Target, the DUF551 domain-containing protein from Pseudomonas: MSDWISVNDDRRPEHRCDLLVSVKYIRRHENEDGSPNDEEGSEVAMGEYVPVCNSRDLSYFDSYSSLHGDDWWITHWQPLPAPPTE

Starting minibinder: SSRRFEQLASLLLKLAKQLENAEELDDEAFDEAEEAHEVLERKFGGKGEKFDKLLKGVKKALEEAKEKGDADGLFDKVKAAVAEAQ

In silico complex, binder last:
């Protein structure tokens, strides 16, 4: 089982690849009286690592999910598990 | 306040700094920067008015730098584009 790697860690995949990402989100709403009614959470999604023009210094992680809402960010990543052998 | 906008801004500032620090500022260096901008435009374009405004402002700054063959001050121009787009 691979460990989750923080996006603040210096480690990066060597090339563009698909991977798992850990996402935190806030969906901001208001009650009828104008007070905040935010929905917070976290989830795992399929995503990718993209070294723009093969630059590790100019790179980002992204999520393939469109369901995270209005305000979200990736906190961790890990490689996809290898398929079963045999 | 969008964390996705801040991600785009950070990437474009890094792009500008990379071009300012290029060992040799030739057509290839500018072509690579333009390619990087295109990748980011495909990823972040169409996510809202401020994203599109930032991408356009940086594209203009890159075109002007290429026309002059000079990337001095590009980071500051991109930083201004970030502020203007907010």
């Amino acid at each position: 089982m691979s460990d989750w790697i923080s996006v603040n860690d210096d480690r990066r995949p060597e090339h563009r690849c698909d991977l798992l990402v850990s996402v935190k989100y806030i969906r901001r709403h208001e009650n009828e009286d104008g007070s905040p009614n935010d929905e917070e959470g976290s989830e795992v999604a399929m995503g990718e690592y993209v070294p723009v023009c093969n630059s590790r210094d100019l790179s980002y992680f992204d999520s393939y999910s469109s369901l995270h809402g209005d305000d979200w960010w990736i906190t961790h990543w890990q490689p996809l598990p290898a398929p079963p052998t045999e | 306040s969008s964390r996705r906008f801040e991600q785009l801004a950070s990437l474009l500032l890094k792009l500008a700094k990379q071009l300012e620090n290029a060992e040799e500022l030739d057509d290839e260096a500018f072509d690579e920067a333009e390619e990087a901008h295109e990748v980011l435009e495909r990823k972040f374009g169409g996510k809202g008015e401020k994203f599109d405004k930032l991408l356009k402002g940086v594209k203009k700054a890159l075109e002007e730098a290429k026309e002059k063959g000079d990337a001095d001050g590009l980071f500051d121009k991109v930083k201004a584009a970030v502020a203007e787009a907010q």

All structures and binding effects here are model predictions, so experiments might show something different.

## Trial 1: Lys43

With tyrosine in place of Lys43 on binder helix 2, predicted binding is improved. The lysine's salt bridge to target Asp62 gives way to a hydrogen bond with Glu48, while the ring lies against target Val50 and Tyr60. This broader packing may outweigh the lost charge pair. The mutation enters the working design.

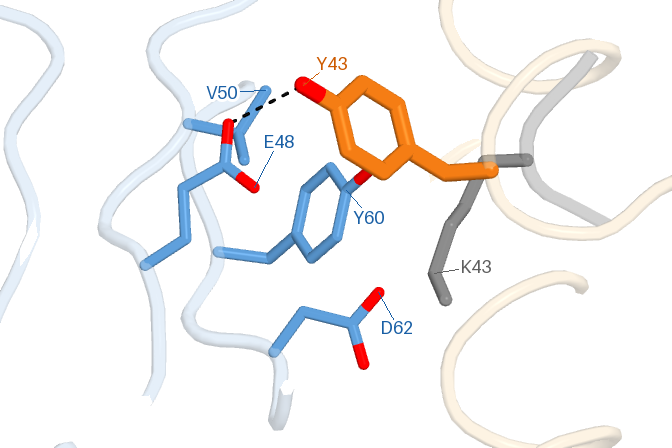
Tyrosine (orange) in place of Lys43 (gray), with target Glu48, Val50, Tyr60 and Asp62 (blue). Dashes in these pictures mark polar contacts in a single prediction; the text goes by what most predictions agree on, which may be fewer bonds.

## Trial 2: Val39

Isoleucine in place of Val39 on helix 2 is computed to be favorable. Both side chains rest against target Val52, so no new partner explains the gain, though the extra carbon may fill that nonpolar spot better. Ile39 is carried forward.

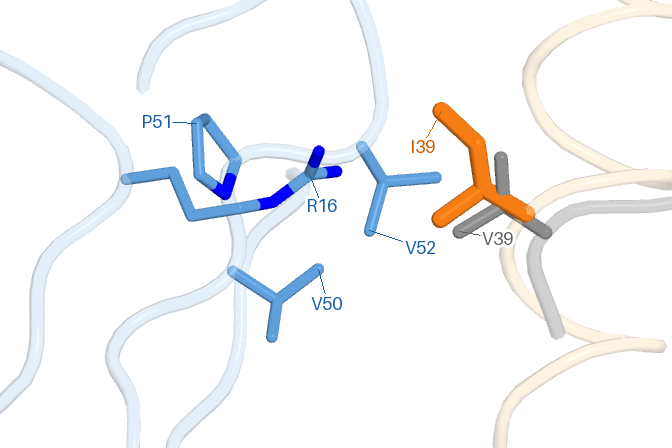
Isoleucine in place of Val39, near target Val50, Pro51 and Val52.

## Trial 3: Ile39

Phenylalanine in place of Ile39 greatly reduces predicted binding. The variant cannot be placed reliably on the target, leaving its contacts unknown. A rigid ring may be too large for the space isoleucine occupies beside target Val52. Ile39 stays.

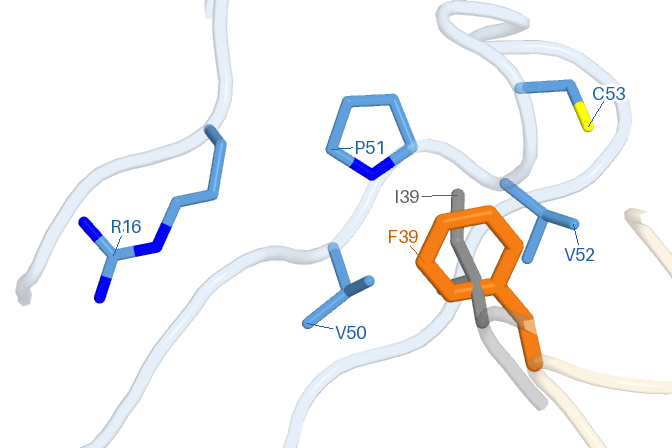
Phenylalanine in place of Ile39, near target Val50, Val52 and Cys53.

## Trial 4: Lys66

Arginine in place of Lys66 on helix 3 is computed to be unfavorable. The positive charge is preserved and neither residue consistently touches the target, so the contacts do not explain the result. Lys66 is retained.

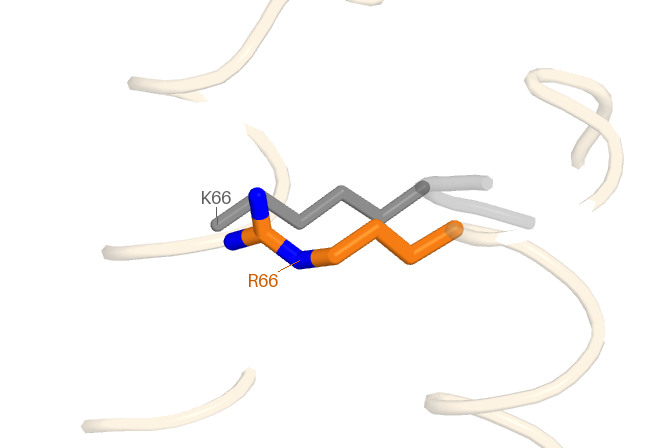
Arginine in place of Lys66, with no target residue close enough to show.

## Trial 5: Lys14

With alanine in place of Lys14 on helix 1, predicted binding is reduced. Alanine still meets target Leu58, but probably offers less surface than lysine's long hydrocarbon stem. Binder Leu40 also loses contact with target Tyr60. The working design keeps Lys14.

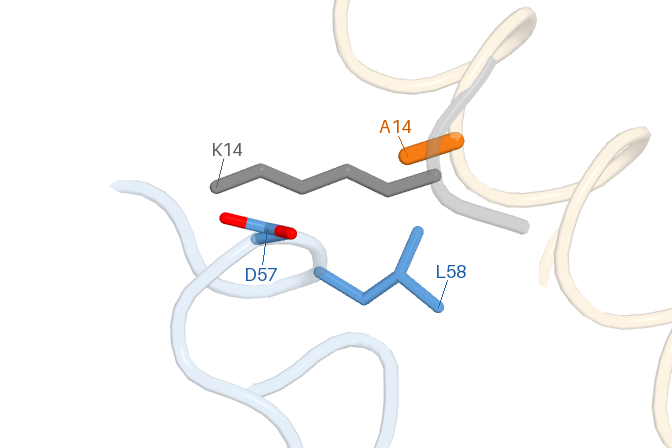
Alanine in place of Lys14, beside target Asp57 and Leu58.

## Trial 6: Gln18 and Tyr43

Tyrosine in place of Gln18 on helix 1, together with methionine in place of Tyr43, sharply reduces predicted binding. Beforehand, Gln18 only grazes target Leu58, whereas Tyr43 hydrogen-bonds to target Glu48. Methionine has no hydroxyl to make that bond, but no dependable complex emerges and neither mutation can be blamed alone. Both are dropped.

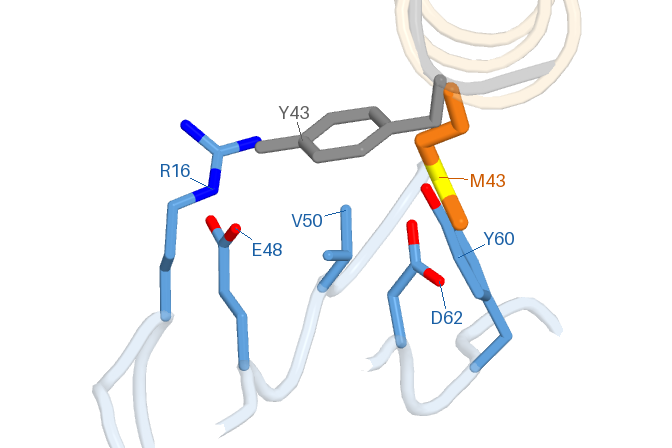
Methionine in place of Tyr43, overlaid on the earlier design's pose, near target Glu48, Val50 and Tyr60.

## Trial 7: Gln18 and Tyr43

Methionine in place of Gln18 and lysine in place of Tyr43 are together computed to be strongly unfavorable. Met18 only brushes target Ser55 and Leu58. Lys43 forms salt bridges with target Glu48 and Asp62 but gives up Val50, and binder Leu40 separates from target Val52. The charge pairs apparently cannot offset the other changes, and the working design stands.

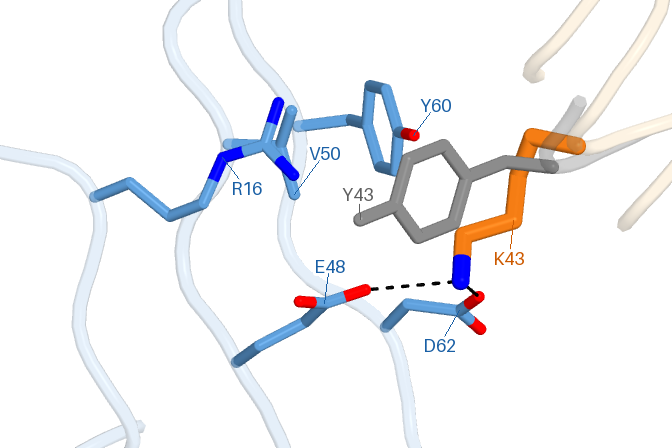
Lysine in place of Tyr43, near target Glu48, Val50, Tyr60 and Asp62.

## Trial 8: Leu40 and Tyr43

With isoleucine in place of Leu40 and glycine in place of Tyr43, both on helix 2, predicted binding is improved. Ile40 touches target Val52 and Tyr60 more lightly than leucine does, and the binder tyrosine's contacts disappear. Instead, the backbones of binder Gly43 and Ile39 hydrogen-bond to target Tyr60. Binder Lys14 and Glu35 also reach target Asp57 and Cys53, respectively.

Removing the side chain at position 43 may let the target's Tyr60 approach the helix itself, although this trial does not separate the mutations. Both join the working design.

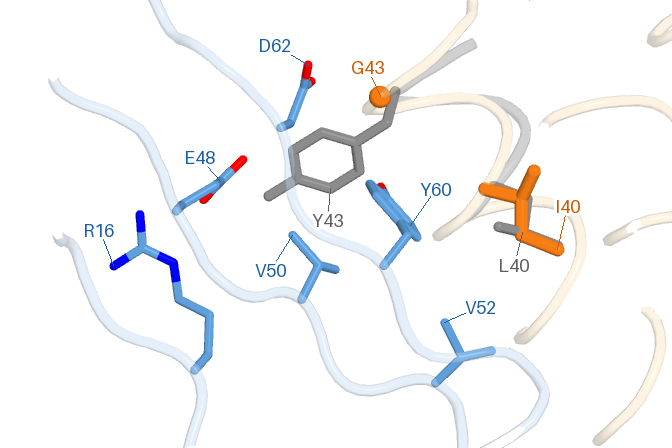
Glycine in place of Tyr43 and isoleucine in place of Leu40, near target Val50, Val52 and Tyr60.

## Trial 9: Glu35 and Gly43

Tryptophan in place of Glu35 and histidine in place of Gly43, both on helix 2, greatly reduce predicted binding. Trp35 fails to keep glutamate's contact with target Cys53. His43 hydrogen-bonds to target Glu48 and Tyr60, but the backbone bond from binder Ile39 to Tyr60 is lost. Either mutation could be responsible, and neither is kept.

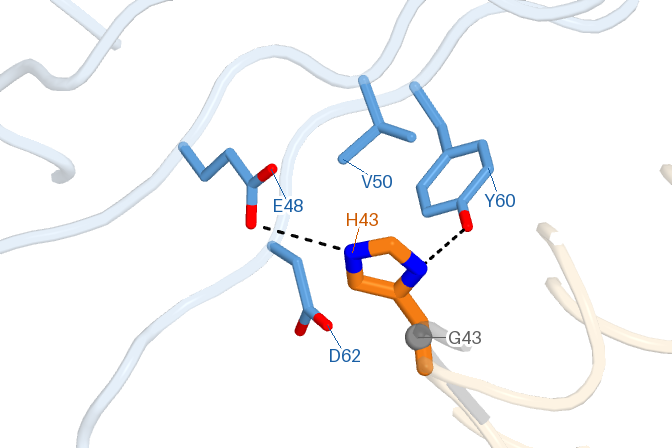
Histidine in place of Gly43, near target Glu48, Val50, Tyr60 and Asp62.

## Trial 10: Arg4 and Leu11

On helix 1, alanine in place of Arg4 with tryptophan in place of Leu11 is computed to be highly unfavorable. No trustworthy bound arrangement is found. In the working design, Arg4 engages target Phe61, Asp62 and Trp72, while Leu11 nestles against target Leu58 and Tyr60. Lost polar bonds, crowding by tryptophan or both may be the cause. The pair is discarded.

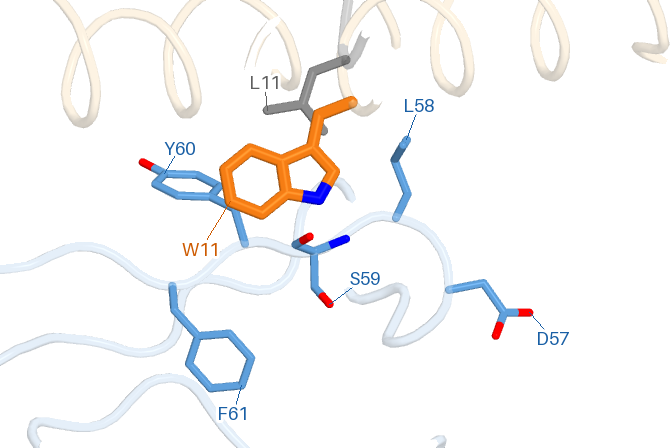
Tryptophan in place of Leu11, near target Leu58, Ser59 and Tyr60.

## Trial 11: Phe75

Leucine in place of Phe75 on helix 4 leaves predicted binding essentially unchanged. Neither residue makes lasting contact with the target. Shifts elsewhere may cancel out: binder Ile40 gains contact with target Val52, for example, while binder Gln18 loses its hydrogen bond to target Ser55. Phe75 remains.

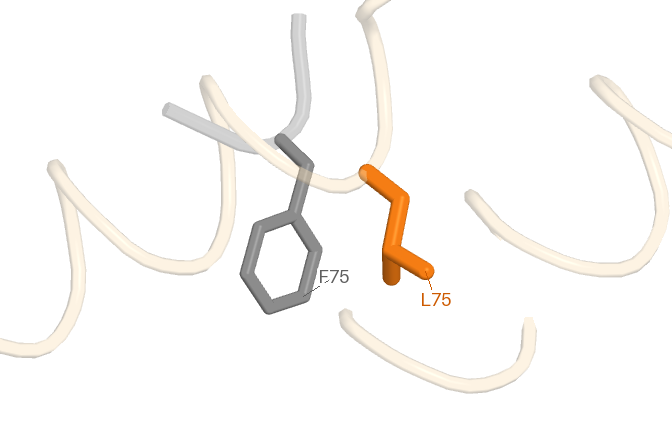
Leucine in place of Phe75, with no target residue near enough to draw.

## Trial 12: Leu11

With aspartate in place of Leu11, predicted binding is reduced. The new side chain keeps contact with target Leu58 but no longer reaches Tyr60. A short, charged group is probably ill suited to this hydrophobic patch, since burying it means shedding bound water. Leu11 stays.

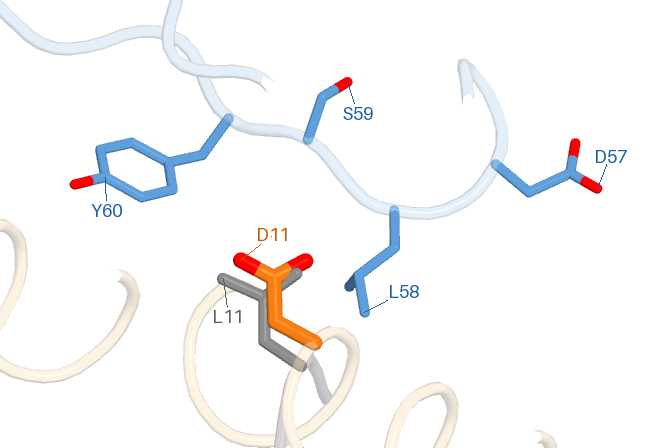
Aspartate in place of Leu11, near target Asp57, Leu58 and Tyr60.

## Trial 13: Gly43

Lysine in place of Gly43 is computed to be strongly unfavorable. It restores the starting salt bridge to target Asp62 and lies against Tyr60, but loses glycine's backbone hydrogen bond to that tyrosine. Binder Arg3 also loses its bond to target Asp71. This single mutation suggests that close backbone approach matters more here than charge pairing. Gly43 is retained.

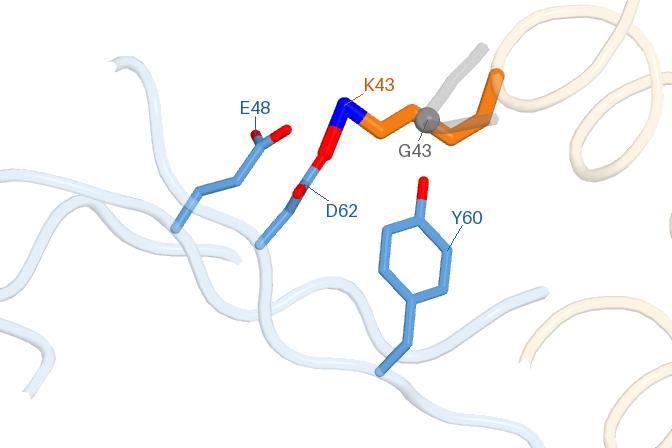
Lysine in place of Gly43, near target Glu48, Tyr60 and Asp62.

## Trial 14: Arg4 and Arg42

With valine in place of Arg4 and leucine in place of Arg42, predicted binding is greatly reduced. Val4 still touches target Trp72 but cannot bond to Asp62 or the Phe61 backbone. On helix 2, Leu42 loses arginine's marginal contact with target Tyr60, and binder Gly43 no longer hydrogen-bonds to that residue. The effects cannot be separated, and neither mutation is adopted.

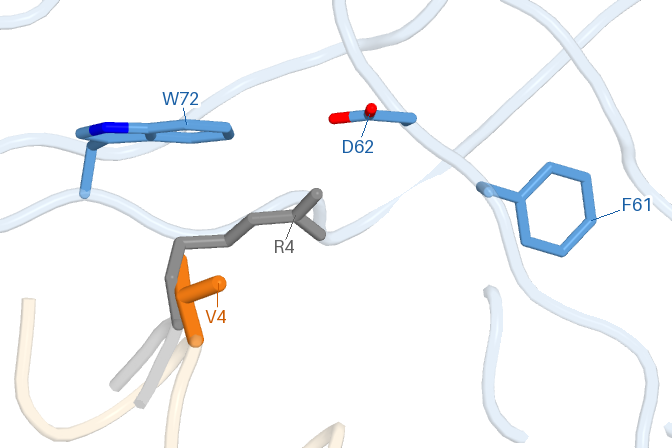
Valine in place of Arg4, beside target Phe61, Asp62 and Trp72.

## Trial 15: Arg4

Phenylalanine in place of Arg4 sharply reduces predicted binding. The ring preserves packing with target Trp72, but the salt bridge to Asp62 and the hydrogen bond to the Phe61 backbone vanish. Binder Lys47 pairs with target Asp62 instead, apparently without compensating. Arginine's polar bonds therefore seem important, and Arg4 stays.

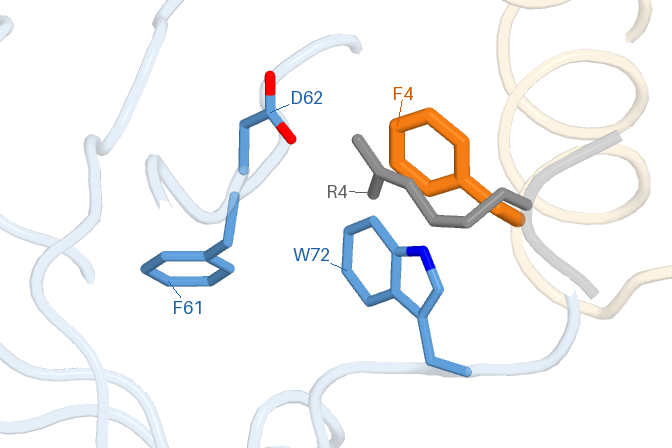
Phenylalanine in place of Arg4, beside target Phe61, Asp62 and Trp72.

## Trial 16: Leu15 and Gly43

Isoleucine in place of Leu15 on helix 1, combined with proline in place of Gly43, is computed to be unfavorable. Ile15 maintains contact with target Leu58. Pro43 rests on target Tyr60, which loses its hydrogen bonds to the binder backbone and its contact with binder Phe44. Proline may distort the helix, though its effect is not isolated. Both mutations are set aside.

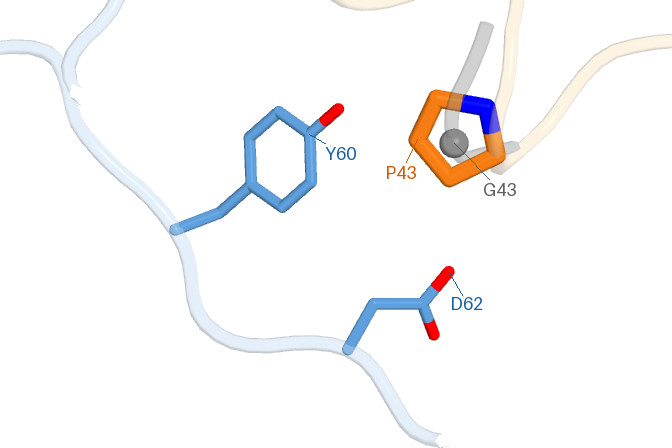
Proline in place of Gly43, near target Tyr60 and Asp62.

## Trial 17: Ala36

With phenylalanine in place of Ala36 on helix 2, predicted binding is reduced. The ring presses against target Val52 and Cys53, which alanine only skims. However, binder Leu15 loses contact with target Leu58, and binder Gln18 its bond to target Ser55, suggesting that the added bulk displaces helix 1. Ala36 remains.

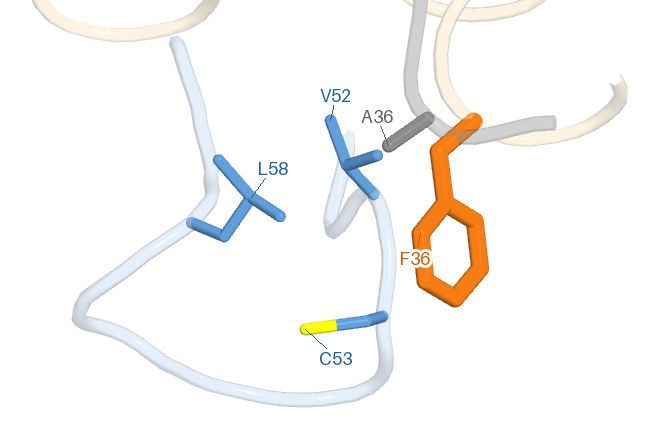
Phenylalanine in place of Ala36, near target Val52, Cys53 and Leu58.

## Final design and target preferences

The best design comes from trial 8 and carries Ile39, Ile40 and Gly43. Its predicted binding is greatly improved over the start, and its interface is modelled with confidence.

Final sequence: SSRRFEQLASLLLKLAKQLENAEELDDEAFDEAEEAHEIIERGFGGKGEKFDKLLKGVKKALEEAKEKGDADGLFDKVKAAVAEAQ

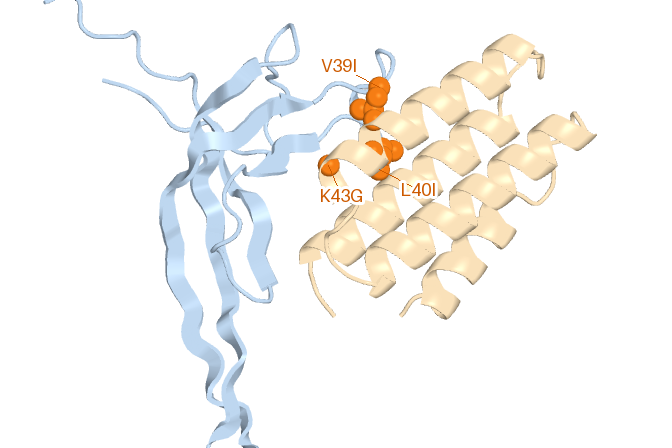
The whole final complex, with the target pale blue, the binder pale orange and side chains that differ from the start as orange spheres.

On binder helix 1, the predictions favor arginine at position 4, where it pairs with target Asp62, bonds to the Phe61 backbone and lies against Trp72. They also favor hydrophobic leucine at 11, against target Leu58 and Tyr60, and lysine over alanine at 14. Binder Arg3, Leu15 and Gln18 complete this face, though none is varied alone.

On helix 2, the predictions favor a medium-sized aliphatic residue at 39, against target Val52, and a small one at 36. They prefer glycine at 43, tested alongside Ile40, with the binder backbone hydrogen-bonding to target Tyr60 and binder Phe44 packed beside it. They argue against a nonpolar residue at 4, aspartate at 11, bulky rings at 36 or 39, and lysine at 43, even though it offers a salt bridge.